# Substitutions in a minibinder against a Vibrio substrate-binding protein

The surface covered by this 77-residue minibinder comprised an exposed strand, a nonpolar patch and loops rich in tyrosines and acidic residues. It belongs to an ABC-type glycine betaine transport system substrate-binding domain-containing protein from Vibrio.

Target sequence: MLELGLHYEPYALWGVPDYVPEELVSEVSDLTKPEVVAKMKSDIQGITPGAGITRFSIKMMDEYSLTQAGYHFHTGTEEDCFTAFEKAVENKQWVIVPLYS

Starting binder: EEEEEEEEEEEEIKRAMRAFIERLKRRRGANSVEVEAGPGNLLRVRLDGEEPAISFLFPRELRPVRERFVEEVRREQ

Modelled complex:
């Protein structure tokens, strides 16, 4: 079987709350901008290690050099993920939330 | 084979978006959801016609999925 380098590996989809300025964050690669790194919560709370979305999120951390920029991906439960997002929004903290079904 | 994998990936992404939207609607007590393309690779999600509650941040590779999802939601309304 011929490998094409992009053998259609899946990607995760992430969200940011409305108060994160769209002029600063409109593409995943914008997350490494110094002014974004300075304000965005560096801990990204995902879900269980066995979930496909978790594997895809971890791949994206590397592909977009987010770990090098200071972001850390954490696993947990679905409740951990959604609660971390809600708590950050309550405090108007800039946060990234991985989406899961 | 390529098309099947992309369709599975796309459907999984759409399920994740819809599931998150539903969880958010329930948490906020919202009655309606609107989605629209934002700048760059953002998809804005509005609840009850207000300012976006969240924006989904698409990796470049999933940009076409954003456009198709917007059309799906529009057709359902």
């Amino acid at each position: 079987m011929l490998e094409l380098g992009l053998h259609y590996e899946p990607y995760a989809l992430w969200g940011v709350p409305d108060y994160v300025p769209e002029e600063l964050v409109s593409e995943v690669s914008d997350l490494t901008k110094p002014e974004v790194v300075a304000k965005m919560k560096s801990d990204i709370q995902g879900i269980t290690p066995g979930a496909g979305i978790t594997r895809f999120s971890i791949k994206m951390m590397d592909e977009y050099s987010l770990t090098q920029a200071g972001y850390h991906f954490h696993t947990g439960t679905e409740e951990d993920c959604f609660t971390a997002f809600e708590k950050a929004v309550e405090n108007k903290q800039w946060v990234i939330v991985p989406l899961y079904s | 084979e390529e098309e099947e994998e992309e369709e599975e990936e796309e459907e999984e992404i759409k399920r994740a978006m819809r599931a998150f939207i539903e969880r958010l609607k329930r948490r906020r007590g919202a009655n309606s959801v609107e989605v629209e393309a934002g700048p760059g690779n953002l998809l804005r999600v509005r609840l009850d016609g207000e300012e976006p509650a969240i924006s989904f941040l698409f990796p470049r590779e999933l940009r076409p999925v954003r456009e198709r999802f917007v059309e799906e939601v529009r057709r359902e309304q």

The binder's third strand paired with the backbone of target W14 and V16, while its first helix lay across target L13, F82 and L99. All structures and outcomes here were computed, not measured. Each mutant was built on and compared with the incumbent, the best design so far. Residues are the binder's unless labelled as the target's.

## E6V/R15F/N41R/F58Y

Taken as a set, E6V/R15F/N41R/F58Y appeared to strongly disfavor predicted binding. V6 lost target Y8, and R41 traded a backbone hydrogen bond with target S26 for one with target E22. Y58 left target L13 and bonded to the backbone of target V28, suggesting a shifted pose.

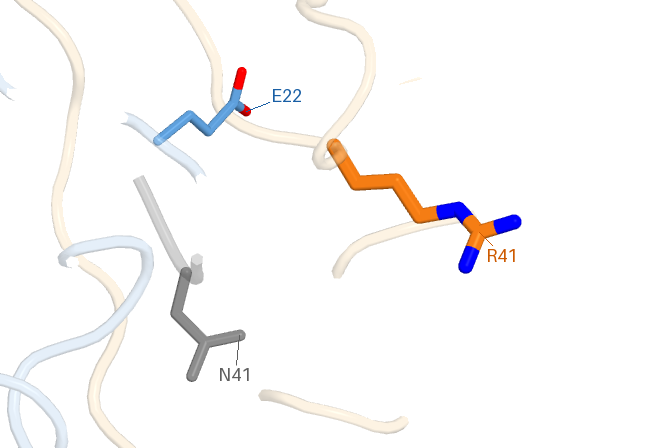
N41R near target E22, with the old side chain gray (overlaid on the new pose), the new one orange and the target blue. In every panel, a dashed line is a polar contact in that particular model; the text counts only contacts that most of the models share.

## A16L/F20W

A16L/F20W seemed to hurt modelled binding badly. W20 kept the phenylalanine's partners and added target Y100, but L16 moved from target L99 and Y100 to target S101. The larger pair may have displaced the helix.

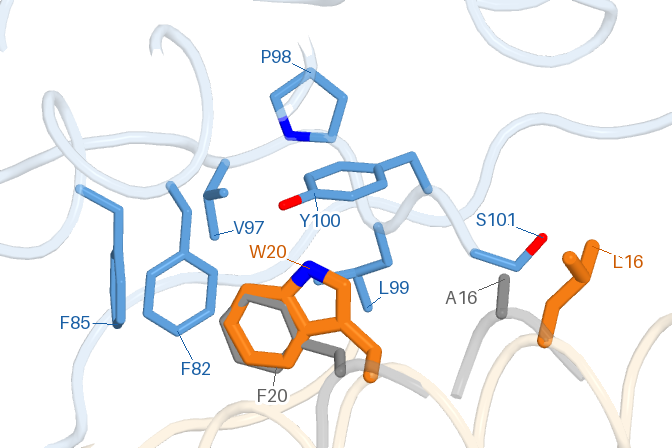
A16L/F20W beside target F82, F85, L99 and S101.

## E1M/K14L/P52V/A53P

For E1M/K14L/P52V/A53P, predicted binding deteriorated sharply, and no reliable pose emerged. The replaced residues had made little or no contact with the target, so contacts did not explain the loss.

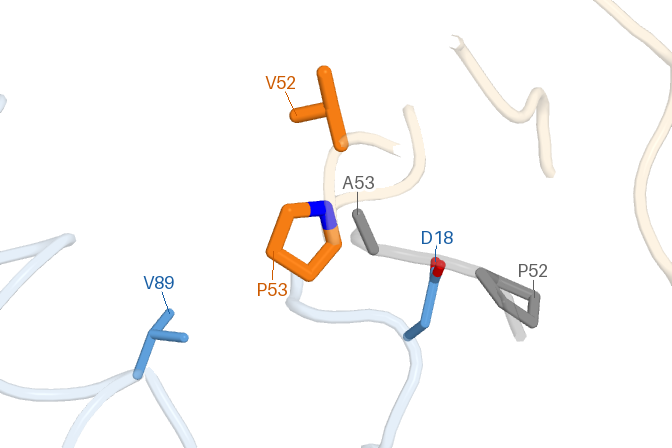
P52V/A53P near target D18 and V89.

## L24T/I54R

The L24T/I54R change greatly decreased computed affinity and left the binder's placement uncertain. L24 had rested on target F82, and I54 on target G15 and F85. Polar replacements probably suited this greasy patch poorly.

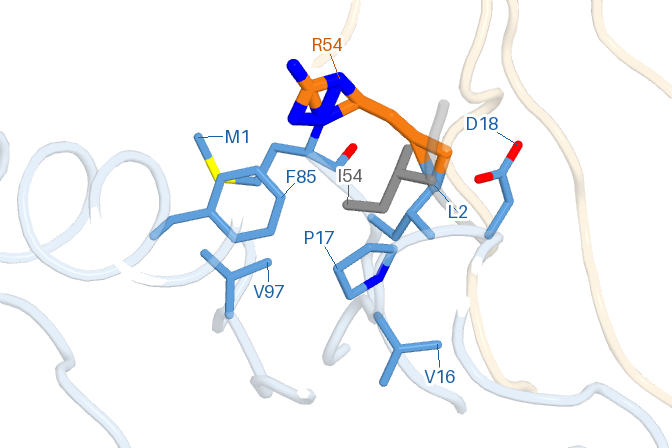
I54R near target V16, F85 and V97.

## I13L/F20M/A53H/E61F

I13L/F20M/A53H/E61F severely compromised predicted affinity. Unlike the phenylalanine ring, M20 did not reach target F85 or V97, and F61 could not keep the glutamate's hydrogen bonds to target Y11 and Y64. Position 13 loosened against target L13, although H53 gained a backbone bond with target D18.

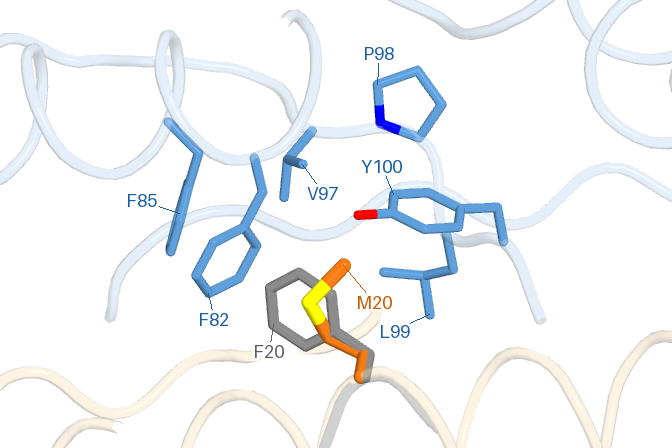
F20M among target F82, F85, V97 and L99.

## I54P/L57E

I54P/L57E was predicted to be strongly affinity-lowering, with no dependable pose. Proline can distort a strand, and glutamate brought charge to where L57 had nestled against target V25, V28 and L31. Either could have disrupted the pairing.

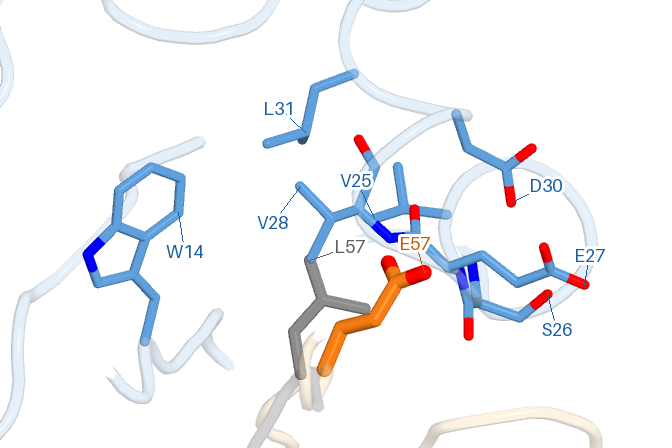
L57E, overlaid on the earlier pose, near target W14, V25, V28 and L31.

## I54V/L57I

Taken together, I54V/L57I appeared to favor predicted binding, and this mutant became the incumbent. V54 retained target G15 and F85, I57 kept the backbone bond with target W14, and both newly touched target V16, though I57 shed target V25, S26 and L31. Valine and isoleucine are beta-branched and suit strands, which may have helped the fit.

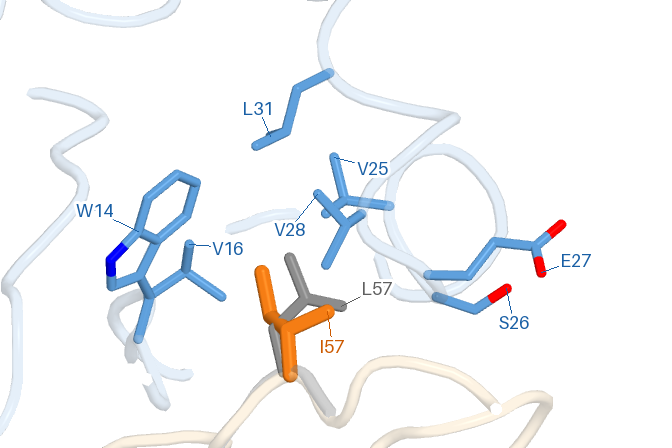
L57I beside target W14, V16, E27 and V28.

## E2D/L24R/R27H/F58Y

E2D/L24R/R27H/F58Y seemed very harmful to modelled binding. R24 took over the salt bridge from R27 to target E86, but also lay against target F82 and F85, possibly a costly setting for a charge. Y58 added target Y11 and A12, while D2 stayed clear.

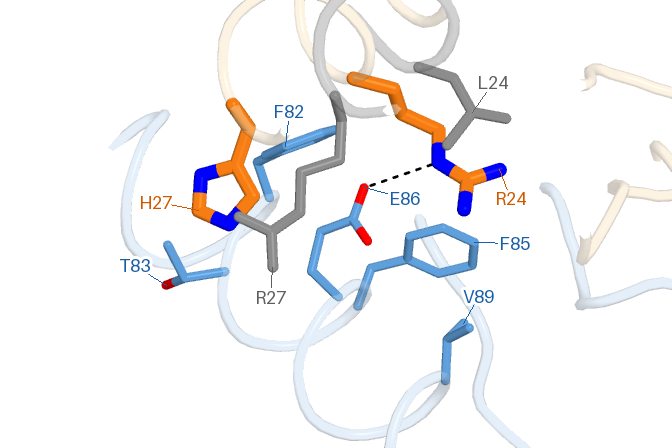
L24R/R27H near target F82, F85 and E86.

## E9K/F56Y

With E9K/F56Y, expected binding worsened greatly, although K9 formed a salt bridge with target E9. Y56 shifted from target L13 toward target W14 and G15, and F20 lost target F85. The added hydroxyl may have fitted poorly in these nonpolar surroundings.

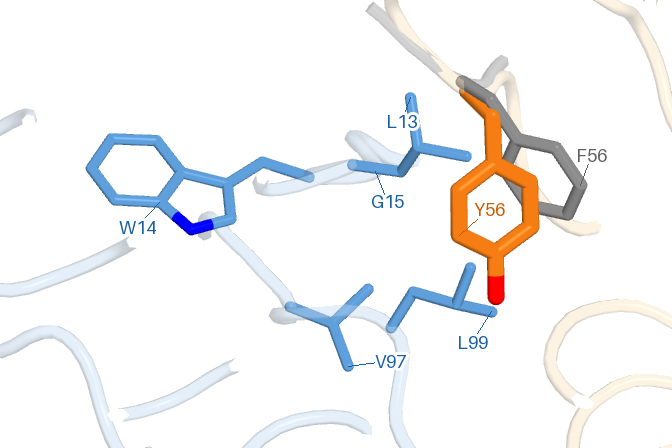
F56Y among target L13, W14, G15 and L99.

## E1M/I13M

The E1M/I13M change left computed affinity about the same and was not kept. Position 1 remained off the target. M13 settled against target L13, which isoleucine had only grazed, but F56 lost that same partner, perhaps an even trade.

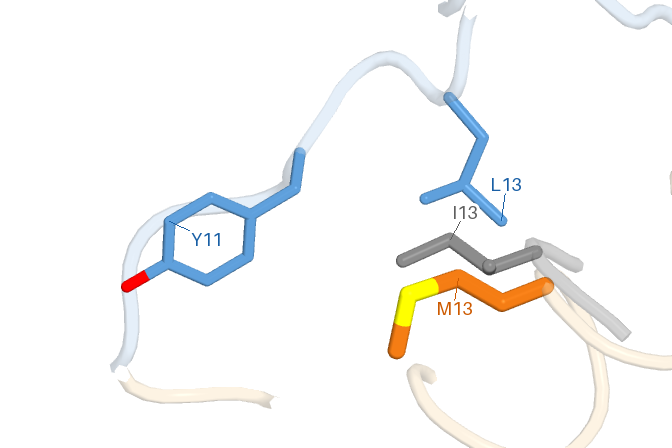
I13M beside target Y11 and L13.

## F20L/L24I/R44V/I57N

F20L/L24I/R44V/I57N cut predicted affinity drastically, leaving no trustworthy pose. The substitutions removed the F20 ring, the charge with which R44 bridged to target E22, and the nonpolar I57 side chain against target V16 and V28. Their effects could not be separated.

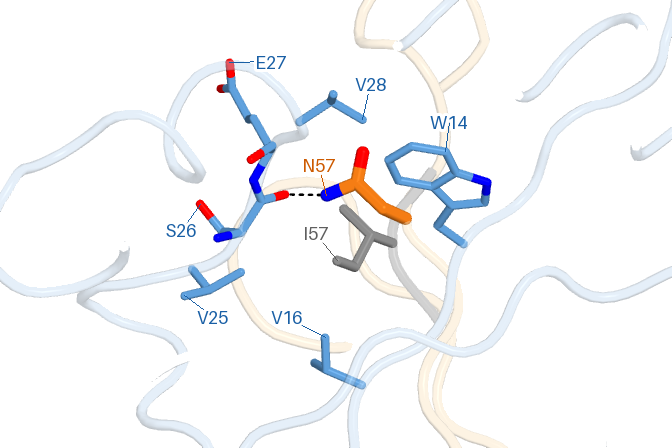
I57N near target W14, V16 and V28.

## E5Y/R23Y/E61D/L62V

E5Y/R23Y/E61D/L62V was modelled as a far weaker binder. Y23 kept target F82 but lost the arginine's hydrogen bond to the backbone of target Y100. The shorter D61 and V62 both let go of target Y11, and a new contact between Y5 and target H7 apparently did not compensate.

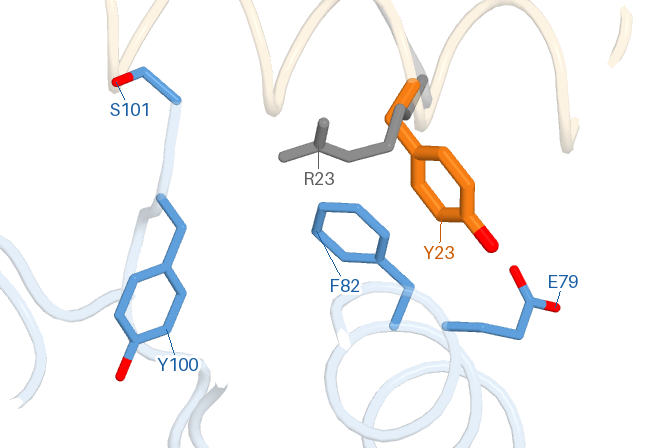
R23Y near target F82 and Y100.

## M17L/F56E

As a pair, M17L/F56E appeared to weigh heavily against predicted binding. L17 still touched target L13, whereas E56 left it and hydrogen-bonded to the backbone of target G15. A carboxylate against target L99 was plausibly costly to strip of water.

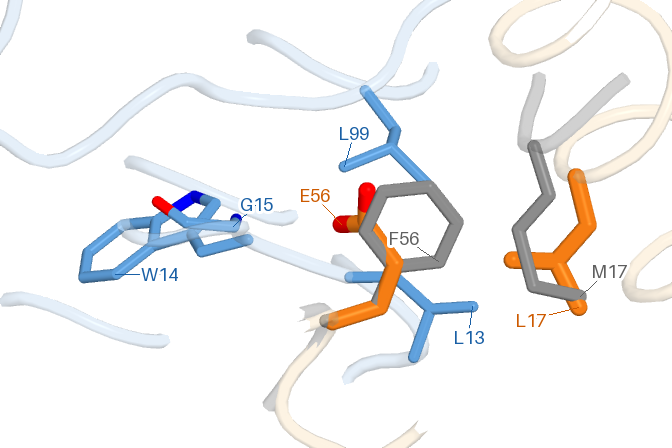
M17L/F56E beside target L13, G15 and L99.

## E2Y/L24R/A53F/S55R

E2Y/L24R/A53F/S55R seemed to hurt computed binding. F53 and R55 preserved their backbone bonds, while R24 and R55 gained salt bridges with target E86 and E22, respectively. V54 lost target V16, but the contacts offered no clear explanation.

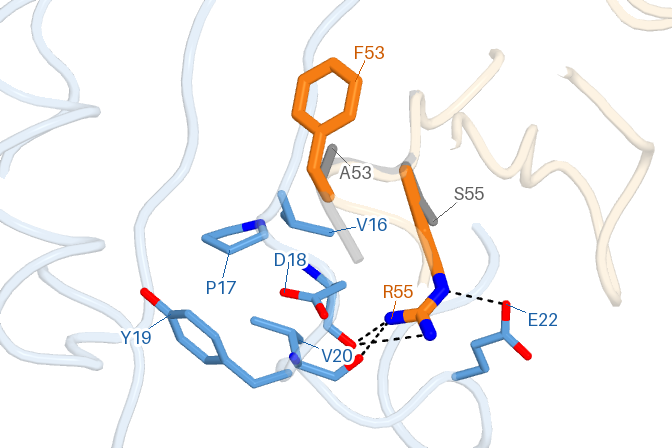
A53F/S55R near target V16, D18 and E22.

## F20Y/L62R

For F20Y/L62R, predicted binding fell steeply. Y20 held target L99 but lost target F82, F85 and V97, suggesting that the patch had no place for a hydroxyl. R62 only brushed target Y11, where leucine had rested.

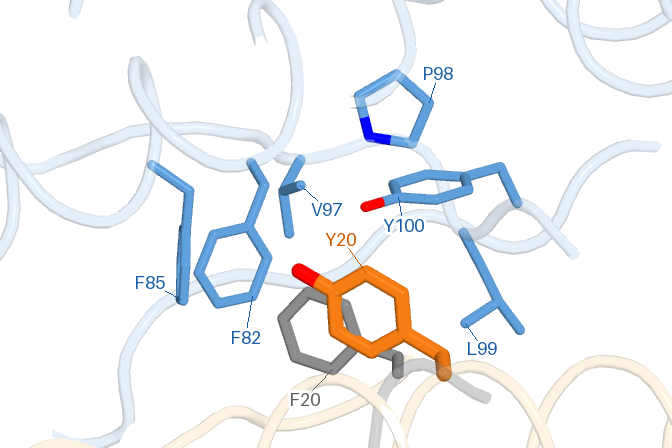
F20Y among target F82, F85, V97 and L99.

## F56M/L62H

The F56M/L62H change greatly reduced modelled affinity. H62 maintained contact with target Y11, but M56 lost target L13, and A16 came away from target L99 and Y100. Flexible methionine may have supported this region less well than a rigid ring.

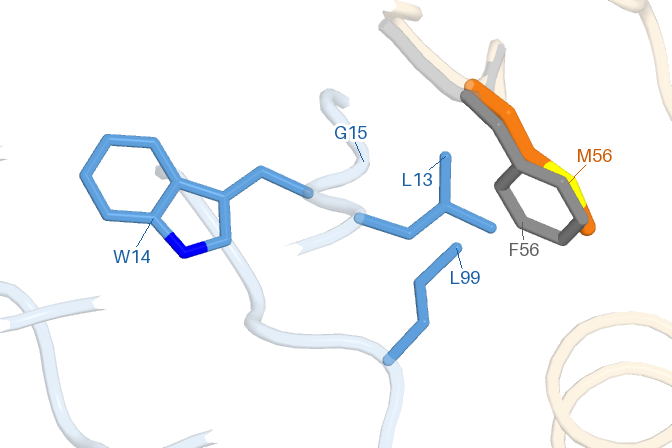
F56M near target L13 and L99.

## E5Q/E6L/P52S/A53G

E5Q/E6L/P52S/A53G compromised predicted affinity. Q5 and L6 both lay against target Y8. G53 added backbone hydrogen bonding to target D18, but S52 largely gave up the proline's packing there and may have loosened the loop.

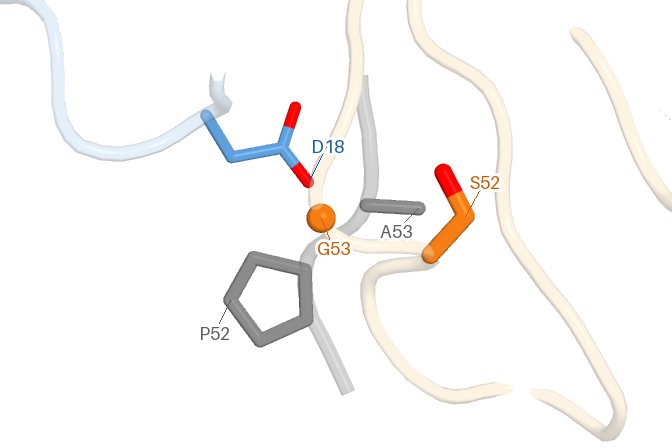
P52S/A53G beside target D18.

## E8R/E9V/A53G/L62H

E8R/E9V/A53G/L62H was predicted to be affinity-enhancing and replaced the incumbent. Position 9 moved from target Y8 to target E9, P10 and Y11, plausibly helped by shedding its negative charge. H62 added a hydrogen bond to target Y11, G53 added one to target D18, and R8 made no lasting contact. A53G and L62H had each appeared in a losing mutant, and no single substitution could be credited.

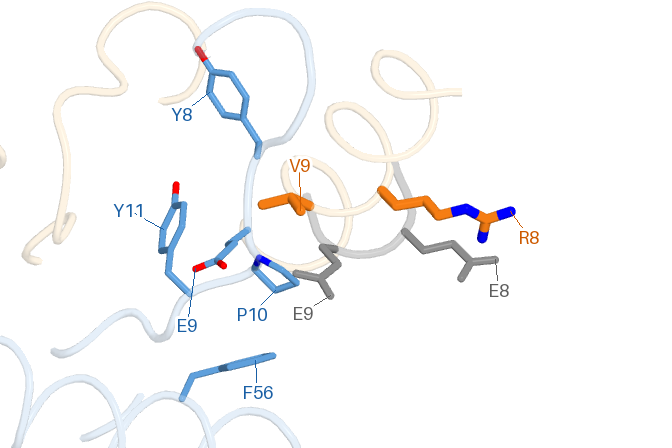
E8R/E9V near target Y8, E9, P10 and Y11.

## The final design

The best design combined I54V/L57I with E8R/E9V/A53G/L62H. It had a confidently modelled interface and was predicted to bind far better than the starting binder.

Final binder: EEEEEEERVEEEIKRAMRAFIERLKRRRGANSVEVEAGPGNLLRVRLDGEEPGVSFIFPREHRPVRERFVEEVRREQ

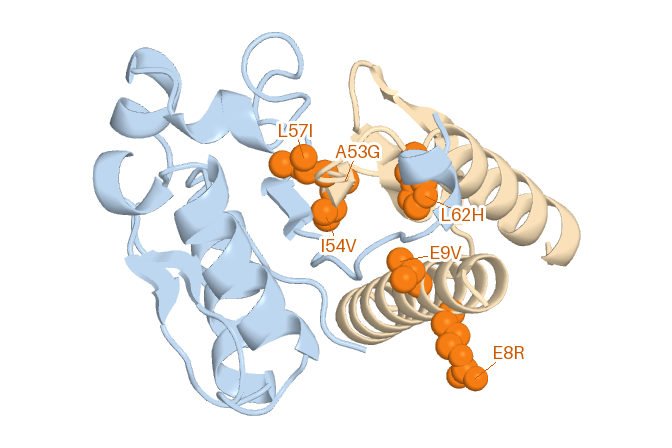
The final complex, with the target pale blue, the binder pale orange and side chains that differ from the start as orange spheres.

## What this target wants from a binder

Because substitutions always came in groups, preferences at individual positions remain inferences. The predictions favored a strand whose backbone paired with target W14 and V16, extended by a loop bond to target D18. Nonpolar, beta-branched V54 and I57 suited that strand.

They also favored phenylalanine at 20, against target F82, F85, V97 and L99, and at 56, against target L99. Every mutant replacing either ring fared far worse. Nearby, the favored design kept nonpolar L24 on target F82, with R23 and R27 reaching target Y100 and E86. Around target Y11, it placed small nonpolar V9, aromatic F58 and hydrogen-bonding H62.

The predictions disfavored mutants with proline at 53 or 54, polar or charged side chains at 24, 54 or 57, or tyrosine at 20, 56 or 58. New salt bridges did not rescue predicted binding when the nonpolar packing was disturbed.